Side-chain replacements in an antibody Fv against a CENP-V/GFA domain protein

The Fv covered a mixed surface of strands, short helices and loops on a CENP-V/GFA domain-containing protein from Gammaproteobacteria, where methionine, leucine and phenylalanine side chains lay among acidic ones.

Target sequence: MLKGQCLCGEVAYQYDGELTEVAICHCSQCRRAQGTPFVTNAPVNMDQLTFLSGEHLLKDYFATENKRRVFCSNCGSPIFSQRMDKLDTVRLRLGTFTTPISHTPDYHIYHSDRVEWFDCVAGIPTYAEGNPE

Starting Fv: VH: QVQLVQSGAEVKKPGSSVKVSCKASGYNFTSRSISWVRQAPGQGLEWIGGIYPGSGYTNYNAKFQGRVTITVDKSTTTAYMELSSLRSEDTAVYFCARGRSVTFRGGMDVWGQGTTVTVSS VL: DIQMTQSPSSLSASVGDRVTITCKASQSIRIYLAWYQQKPGKAPKFLIYAASYRASGVPDRFSGSGSGTDFTLTISSLQPEDFATYFCQQSYELPLTFGQGTKLEIK

Co-folded model of the target and the binder:
């Protein structure tokens, strides 16, 4: 049983299933939509997804006609995206999971749009908590 | 197979209440919204309100606010609509319908058979 | 509330005809528009969602188009079983609202 929520906690959900795949998307729309250099997402069957609270706070945005990006209208957290020709499937944003995510990413998409330093972060200083300086 | 099965026809007097049930089967009851829609004889369709079955959060058309209560019982996968202070103009067929999405934005893809409510003295 | 206005309110056509029904919203609803078919004594049947996507099992002769305020439902070659009333419905904001219906009669 996987669980997740938005930043403010008002939108909360559970997923009764296993992740079958995880994508890393580097496209500019995903980067702008989430304010991150890339996005992780996983397709899930809507019939296995239950919103425990906050469905009325969900709002969407169409950057393109065929895909909506759904977020919490109270705190702005992106929750999922959905293709309008595949309404039975949503792509959950893994950053909203409150349960541990053990499924490793399976592939990149739009890799040619990645930030230049994406491959260069190995070996930089690592702190278990905030920077002590 | 996805089904919504509604309770039987009702004949009511003005000023009374009616409660219509809608038993859902064949899908995860909390994955989709449920709406109630009515149709008076010879008339179009009118949205009464709806419910998010996971949280129980409801939205009502302002026309019915104060007279309608929509609830769910998750253990029996049944939605209910209760309309009070009935008037003759409330005579209609009442439908429950499942949303194609968790929200109300995907249209209503599966409909119950309808429940005729007749209000007469 | 968003008002949905259909045209025409009724029409007659022959089997094989191309039929177009229009639906106009009182404000932009983007693509949040569904179409339903209803036969006498029956519940509405889901035809089109998101303005242009056919629901499962709906024949190819049904197509939807439009965005913003102006939408059309087209039946490219009318069949005897298409005799019905057709409703549009916006899902952009609550309350959900329907057009008044278009009754399609076969000559």
């Amino acid at each position: 049983m996987l669980k997740g929520q938005c930043l403010c906690g008002e939108v909360a959900y559970q997923y009764d299933g296993e992740l079958t795949e995880v994508a890393i998307c580097h496209c500019s729309q995903c980067r702008r939509a989430q304010g991150t250099p890339f996005v992780t997402n996983a397709p899930v069957n809507m019939d296995q997804l239950t919103f425990l609270s906050g469905e009325h706070l969900l709002k969407d945005y169409f950057a393109t006609e065929n895909k909506r990006r759904v977020f919490c209208s109270n705190c702005g957290s992106p929750i999922f995206s959905q293709r309008m020709d595949k309404l039975d499937t949503v792509r959950l944003r893994l950053g909203t999971f409150t349960t541990p995510i053990s499924h490793t990413p399976d592939y990149h998409i739009y890799h040619s749009d990645r930030v230049e330093w994406f491959d260069c972060v190995a070996g930089i200083p690592t702190y278990a908590e905030g920077n002590p300086e | 197979q996805v089904q919504l099965v509604q309770s039987g026809a009702e004949v009511k007097k003005p000023g009374s209440s009616v409660k219509v049930s809608c038993k859902a089967s064949g899908y995860n009851f909390t994955s989709r919204s449920i709406s109630w829609v009515r149709q008076a004889p010879g008339q179009g369709l009118e949205w009464i309100g709806g419910i998010y079955p996971g949280s129980g959060y409801t939205n009502y058309n302002a026309k019915f606010q104060g007279r309608v209560t929509i609830t769910v019982d998750k253990s029996t996968t049944t939605a209910y609509m209760e309309l009070s202070s009935l008037r003759s103009e409330d005579t209609a067929v009442y439908f429950c319908a499942r949303g194609r999405s968790v929200t109300f934005r995907g249209g209503m893809d599966v409909w119950g058979q309808g429940t005729t409510v007749t209000v007469s003295s | 509330d968003i008002q949905m206005t259909q045209s025409p309110s009724s029409l007659s056509a022959s089997v094989g005809d191309r039929v177009t029904i229009t639906c106009k919203a009182s404000q932009s609803i983007r693509i949040y528009l569904a179409w339903y078919q209803q036969k006498p004594g029956k519940a509405p049947k889901f035809l089109i969602y998101a303005a242009s996507y056919r629901a499962s099992g709906v024949p190819d002769r049904f197509s939807g188009s439009g965005s913003g305020t102006d939408f059309t439902l087209t039946i490219s070659s009318l069949q005897p079983e298409d005799f019905a009333t057709y409703f549009c419905q916006q899902s952009y904001e609550l309350p959900l609202t329907f057009g008044q219906g278009t009754k399609l009669e076969i000559k």

HC and LC mark the binder's heavy and light chains, and residues without a prefix belong to the target. Numbering is sequential along each chain and follows no antibody scheme. All structures were modeled, so read every effect on binding as a prediction, not a measurement.

1. HC Ser101→Ile replaced a CDR-H3 serine that hydrogen-bonded to Arg68. Predicted binding improved greatly, and this design became the running best. The isoleucine gave up that bond and rested against Leu87, suggesting that nonpolar contact was worth more here than a small polar group.

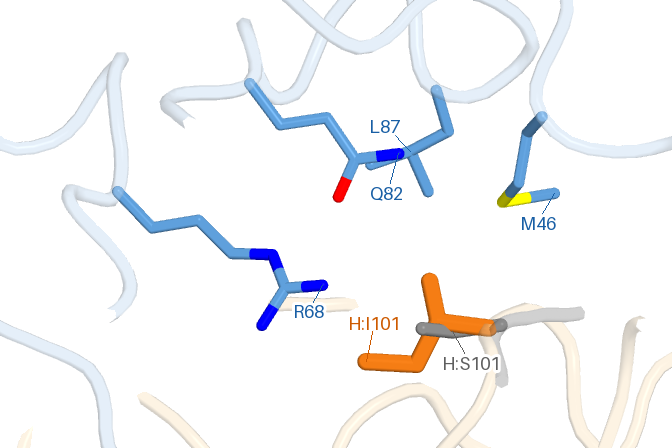
HC Ser101→Ile, with the old side chain gray, the new one orange, and target Met46, Arg68, Gln82 and Leu87 blue. The close-ups each come from a single predicted structure, whose polar contacts are dashed; the discussion ignores those that don't recur across predictions.

2. HC Thr103→Ser removed a methyl group from a CDR-H3 residue that lay against Leu58. A large impairment of modeled binding followed, and the threonine stayed. Serine held no steady target contact. Lost packing may have contributed, as may a change in the loop's preferred shape.

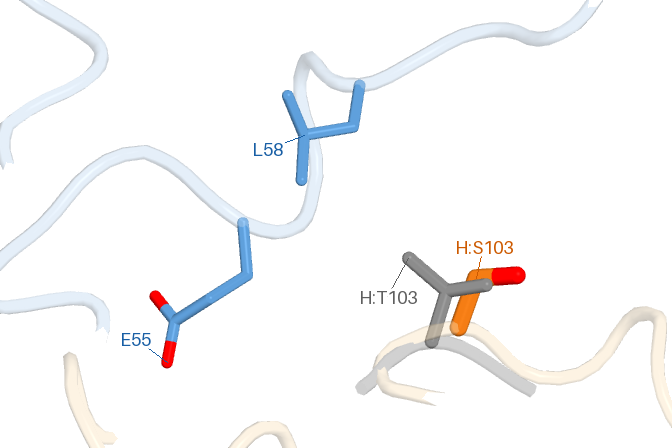
HC Thr103→Ser with target Glu55 and Leu58.

3. HC Asn28→Lys + HC Tyr52→Asp + HC Arg100→Tyr altered all three heavy-chain CDRs. The asparagine had hydrogen-bonded to Thr50 and the Asp47 backbone, the tyrosine had touched Glu55 and His56, and the arginine had met Leu87 and paired with Asp88. The model left the interface about as strong, and the set was not kept. The lysine formed a salt bridge with Asp16, and the new tyrosine touched Met46 and Leu87 while hydrogen-bonding to Asp88. The aspartate, however, put negative charge beside Glu55, so gains and losses may have canceled.

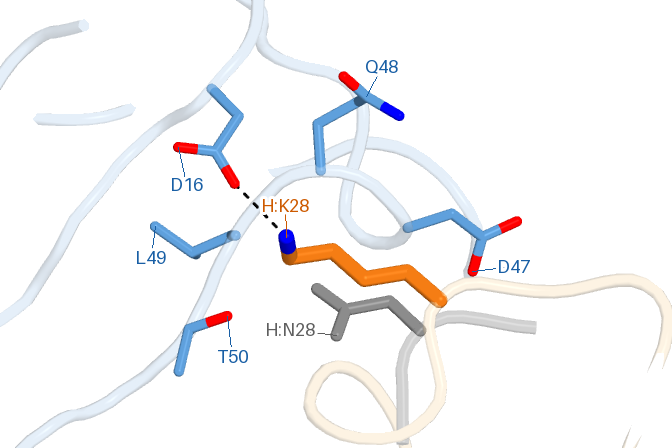
HC Asn28→Lys with target Asp16, Asp47, Gln48 and Thr50.

4. LC Ile31→Phe enlarged a CDR-L1 residue that touched Phe62. The computed verdict was better binding, making this the running best. The ring kept Phe62 and also reached Glu65, probably covering more of that target loop.

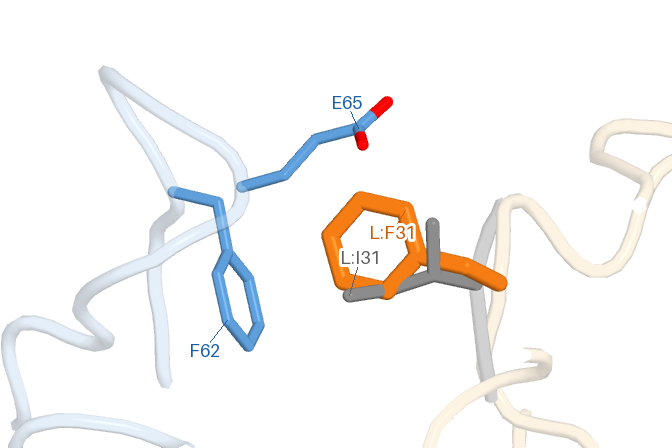
LC Ile31→Phe with target Phe62 and Glu65.

5. LC Tyr92→Asp changed a CDR-L3 position with no lasting target contact. Predicted binding was enhanced, and the replacement was carried forward. The aspartate did not engage the target either, but LC Arg30 gained a salt bridge to Asp60 and a hydrogen bond to its backbone, while LC Tyr49 stopped packing against Met84. The benefit was plausibly indirect, through positioning of the arginine.

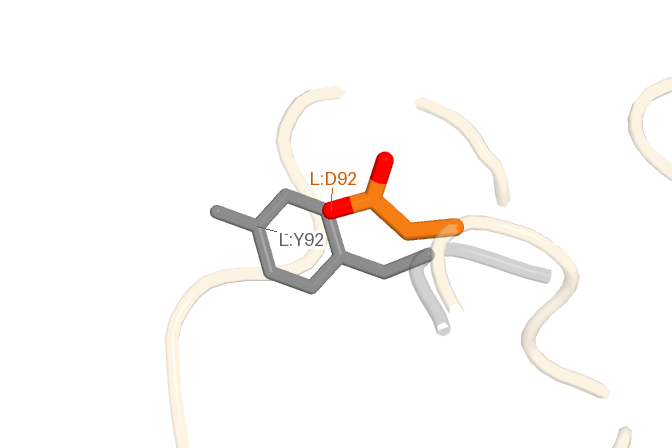
LC Tyr92→Asp, with no target residue near enough to draw.

6. LC Tyr49→His replaced a framework residue that touched Leu87 and hydrogen-bonded to the Met84 backbone. Modeled interface strength was essentially unchanged, and the running best kept tyrosine. Histidine retained only the Leu87 contact, which suggested that the hydrogen bond added little.

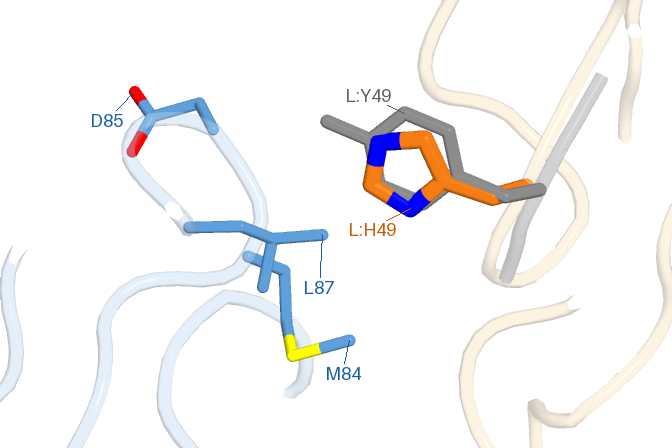
LC Tyr49→His with target Met84, Asp85 and Leu87.

7. HC Gly99→Ala added a methyl group at a CDR-H3 position that had no steady contact with the target. Predicted binding held level, and the replacement was not kept. Alanine also stayed off the target, and a new contact between HC Val102 and Met46 brought no evident benefit.

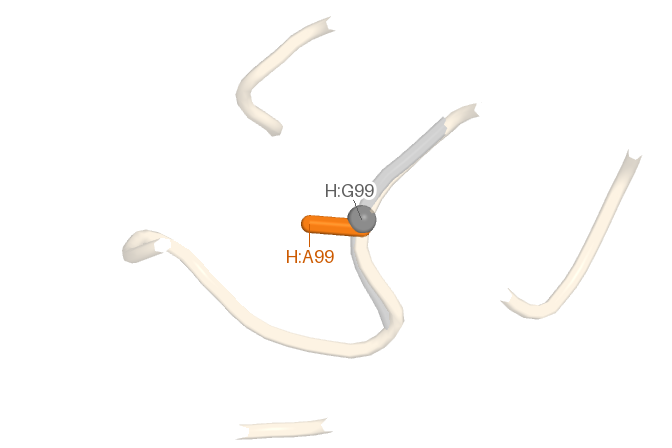
HC Gly99→Ala, with no target residue within drawing range.

8. HC Phe104→Val shrank another CDR-H3 residue without a stable target partner. No net effect on computed binding followed, so phenylalanine stayed. HC Val102 again picked up Met46, but the new valine found no partner, consistent with a position that contributed little directly.

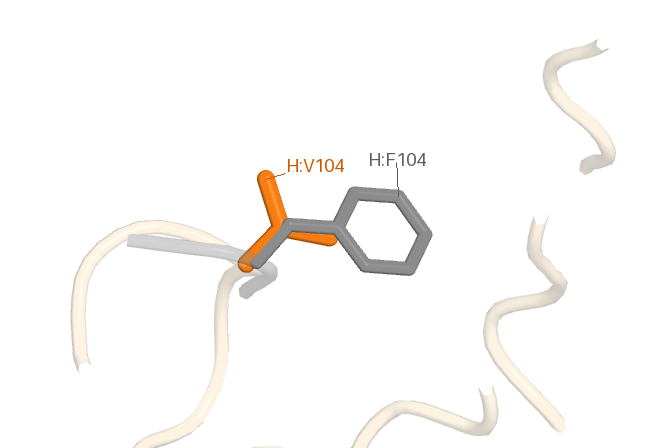
HC Phe104→Val, with no target residue close enough to show.

9. HC Thr30→Asn + HC Thr103→Gly + LC Ser52→Lys changed CDR-H1, CDR-H3 and CDR-L2. HC Thr30 had packed and hydrogen-bonded with Thr50, HC Thr103 had touched Leu58, and the serine had made no steady contact. The model indicated a stronger interface, and all three entered the running best. The lysine formed a salt bridge with Glu65 and a hydrogen bond with Asn66, whereas the asparagine only grazed Thr50 and the glycine held no contact. HC Tyr52 also traded His56 for packing and a backbone hydrogen bond with Phe51. These gains may have offset the loss of Leu58, or glycine may have allowed a loop shape that serine did not. No replacement can be credited alone.

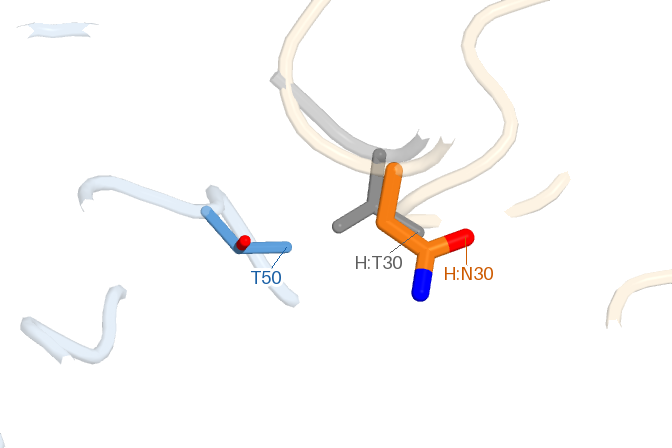
HC Thr30→Asn with target Thr50.

10. LC Phe31→Met exchanged the ring lying against Phe62 and Glu65 for a flexible chain. Expected binding was steady, and phenylalanine was retained. Methionine merely brushed Glu65, so the contacts did not explain the tie. Perhaps the ring mattered less once LC Lys52 held the same target loop.

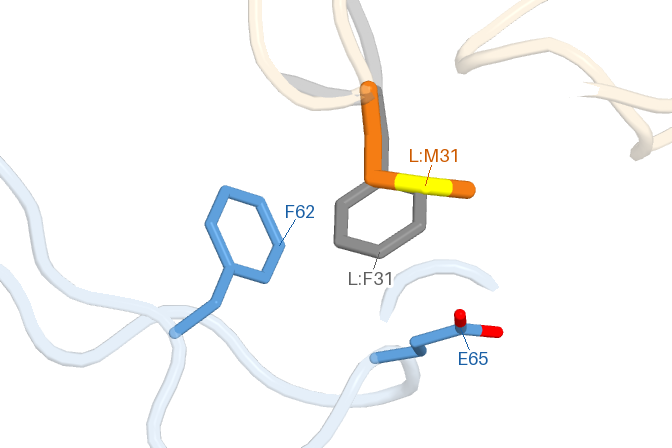
LC Phe31→Met with target Phe62 and Glu65.

11. HC Arg100→Pro replaced the CDR-H3 arginine that lay along Leu87 and paired with Asp88. Predicted binding was impaired, and the running best stood. Proline made neither contact, HC Val102 lost Phe51, and HC Arg105 lost its salt bridge to Asp60. Proline's constrained backbone probably disturbed the wider loop.

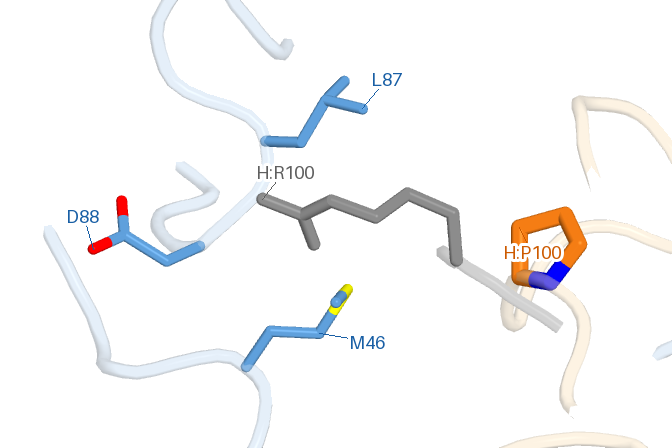
HC Arg100→Pro with target Met46, Leu87 and Asp88.

12. LC Tyr53→Phe removed the hydroxyl from a CDR-L2 residue that hydrogen-bonded to Asn66 and covered Met84 and Asp85. In the model, binding remained about as strong, and tyrosine stayed. Phenylalanine preserved the packing without the bond, so the ring seemed to be the useful part.

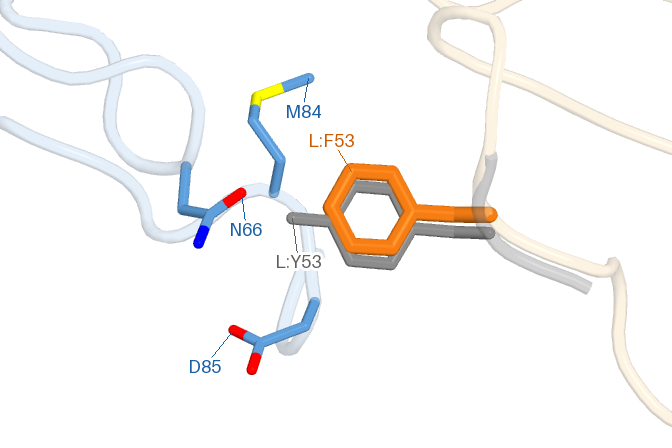
LC Tyr53→Phe with target Asn66, Met84 and Asp85.

13. HC Ser55→Phe put a large ring in place of a CDR-H2 serine hydrogen-bonded to Glu55. The predicted verdict was worse binding, and serine was kept. The ring spread along the target from Leu52 to His56, and CDR-H3 gained contacts with Arg68. However, the Glu55 bond disappeared, HC Tyr52 lost its hold on Phe51, and HC Ile101 lost Met46. The added bulk likely displaced better interactions than it supplied.

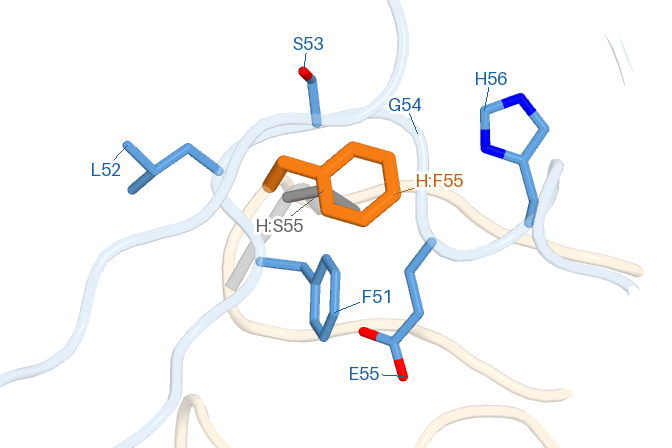
HC Ser55→Phe with the target stretch from Phe51 to His56.

14. HC Arg105→Asn removed a CDR-H3 charge paired with Asp60. There was no net effect on modeled binding, and the running best was unchanged. Asparagine only skimmed Arg68. The salt bridge may have been dispensable because LC Arg30 and LC Tyr32 also engaged Asp60.

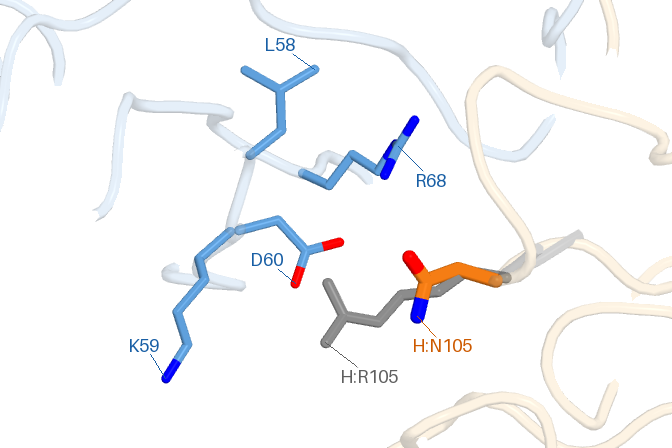
HC Arg105→Asn with target Leu58, Lys59, Asp60 and Arg68.

15. HC Asn28→His replaced the CDR-H1 residue bonded to Thr50 and the Asp47 backbone. The model showed an interface of similar strength, and histidine was not adopted. It made only glancing contact with Asp16, Asp47 and Thr50. The asparagine's hydrogen bonds apparently gave little net benefit, as is common where water can substitute.

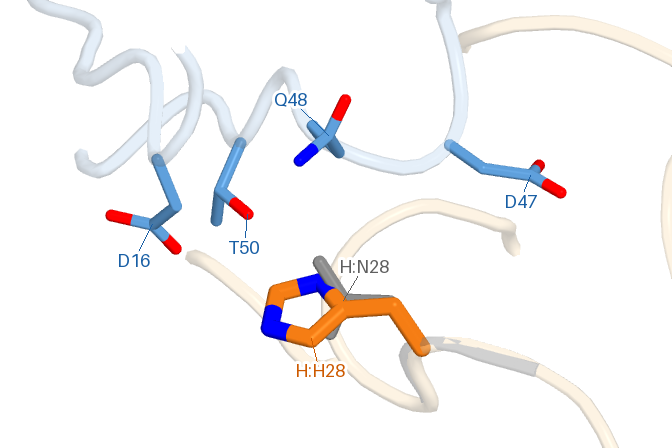
HC Asn28→His with target Asp16, Asp47, Gln48 and Thr50.

16. LC Tyr49→Leu put an aliphatic side chain at the framework position that met Leu87 and the Met84 backbone. Computed binding stayed level, and tyrosine remained. Like histidine, leucine kept Leu87 and lost the hydrogen bond, so an aromatic ring did not seem necessary either.

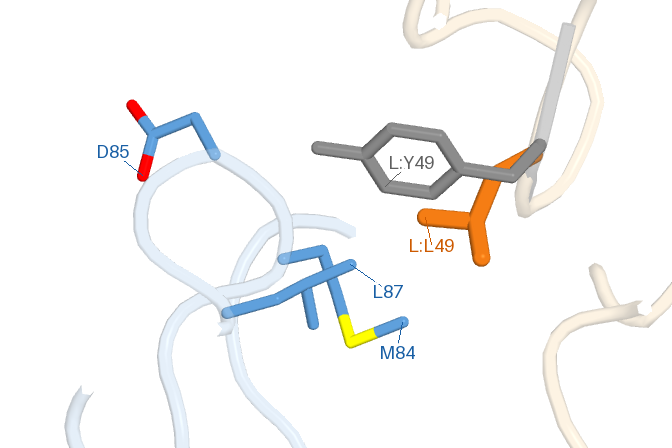
LC Tyr49→Leu with target Met84, Asp85 and Leu87.

17. HC Tyr57→Asp + HC Ile101→Ala + LC Ala50→Arg changed a CDR-H2 tyrosine resting on His56, the CDR-H3 isoleucine against Met46 and Leu87, and a CDR-L2 alanine that just reached Met84. A severe impairment of predicted binding followed, and none was kept. The aspartate sat near the like-charged Glu55, and the new alanine scarcely reached Met46 and Arg68. The arginine packed against Phe62 and Met84 and bonded to the Glu65 backbone, but LC Phe31 lost Phe62. The bonds from HC Arg100 to Asp88 and HC Asn28 to Thr50 also went. Repulsion, lost packing and crowding could all have contributed.

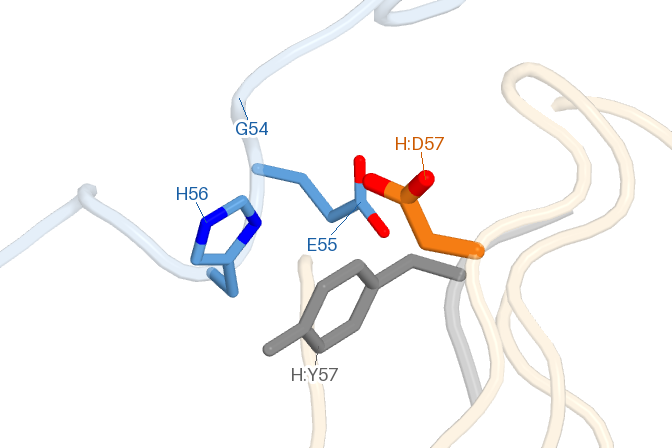
HC Tyr57→Asp with target Gly54, Glu55 and His56.

The overall best was design 9, which carried HC Thr30→Asn + HC Ser101→Ile + HC Thr103→Gly + LC Ile31→Phe + LC Ser52→Lys + LC Tyr92→Asp. It was predicted to bind far better than the starting Fv, and its interface was modeled with confidence.

Final Fv: VH: QVQLVQSGAEVKKPGSSVKVSCKASGYNFNSRSISWVRQAPGQGLEWIGGIYPGSGYTNYNAKFQGRVTITVDKSTTTAYMELSSLRSEDTAVYFCARGRIVGFRGGMDVWGQGTTVTVSS VL: DIQMTQSPSSLSASVGDRVTITCKASQSIRFYLAWYQQKPGKAPKFLIYAAKYRASGVPDRFSGSGSGTDFTLTISSLQPEDFATYFCQQSDELPLTFGQGTKLEIK

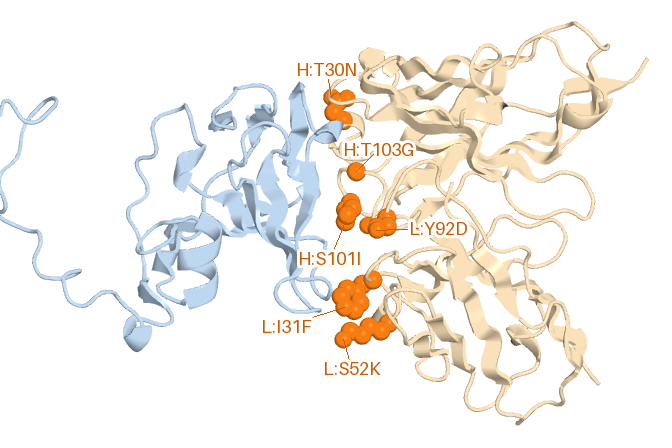
The whole final complex, with the target pale blue, the binder pale orange, and side chains that differ from the start as orange spheres.

Against this target, the predictions favored nonpolar packing flanked by positive charges facing acidic residues. The clearest preference was for a sizable hydrophobic side chain at HC 101, against Met46 and Leu87, next to HC Arg100 paired with Asp88. On the light chain, they favored phenylalanine over isoleucine at LC 31, although methionine later did as well, and aspartate at LC 92, which accompanied the pairing of LC Arg30 with Asp60. LC Lys52 facing Glu65 belonged to a favorable set but was never tested alone. In CDR-H2, the best model had a small hydrogen-bonding residue at HC 55, with HC Tyr52 and HC Tyr57 covering Phe51, Glu55 and His56.

The predictions tolerated some variation at HC 28, 99, 104 and 105, and at LC 49 and 53, where the replacements preserved packing. They disfavored proline at HC 100, a bulky ring at HC 55 and serine alone in place of HC Thr103, even though glycine there was accepted in combination. Acidic side chains near Glu55 also looked worth avoiding, though that evidence came only from combined replacements.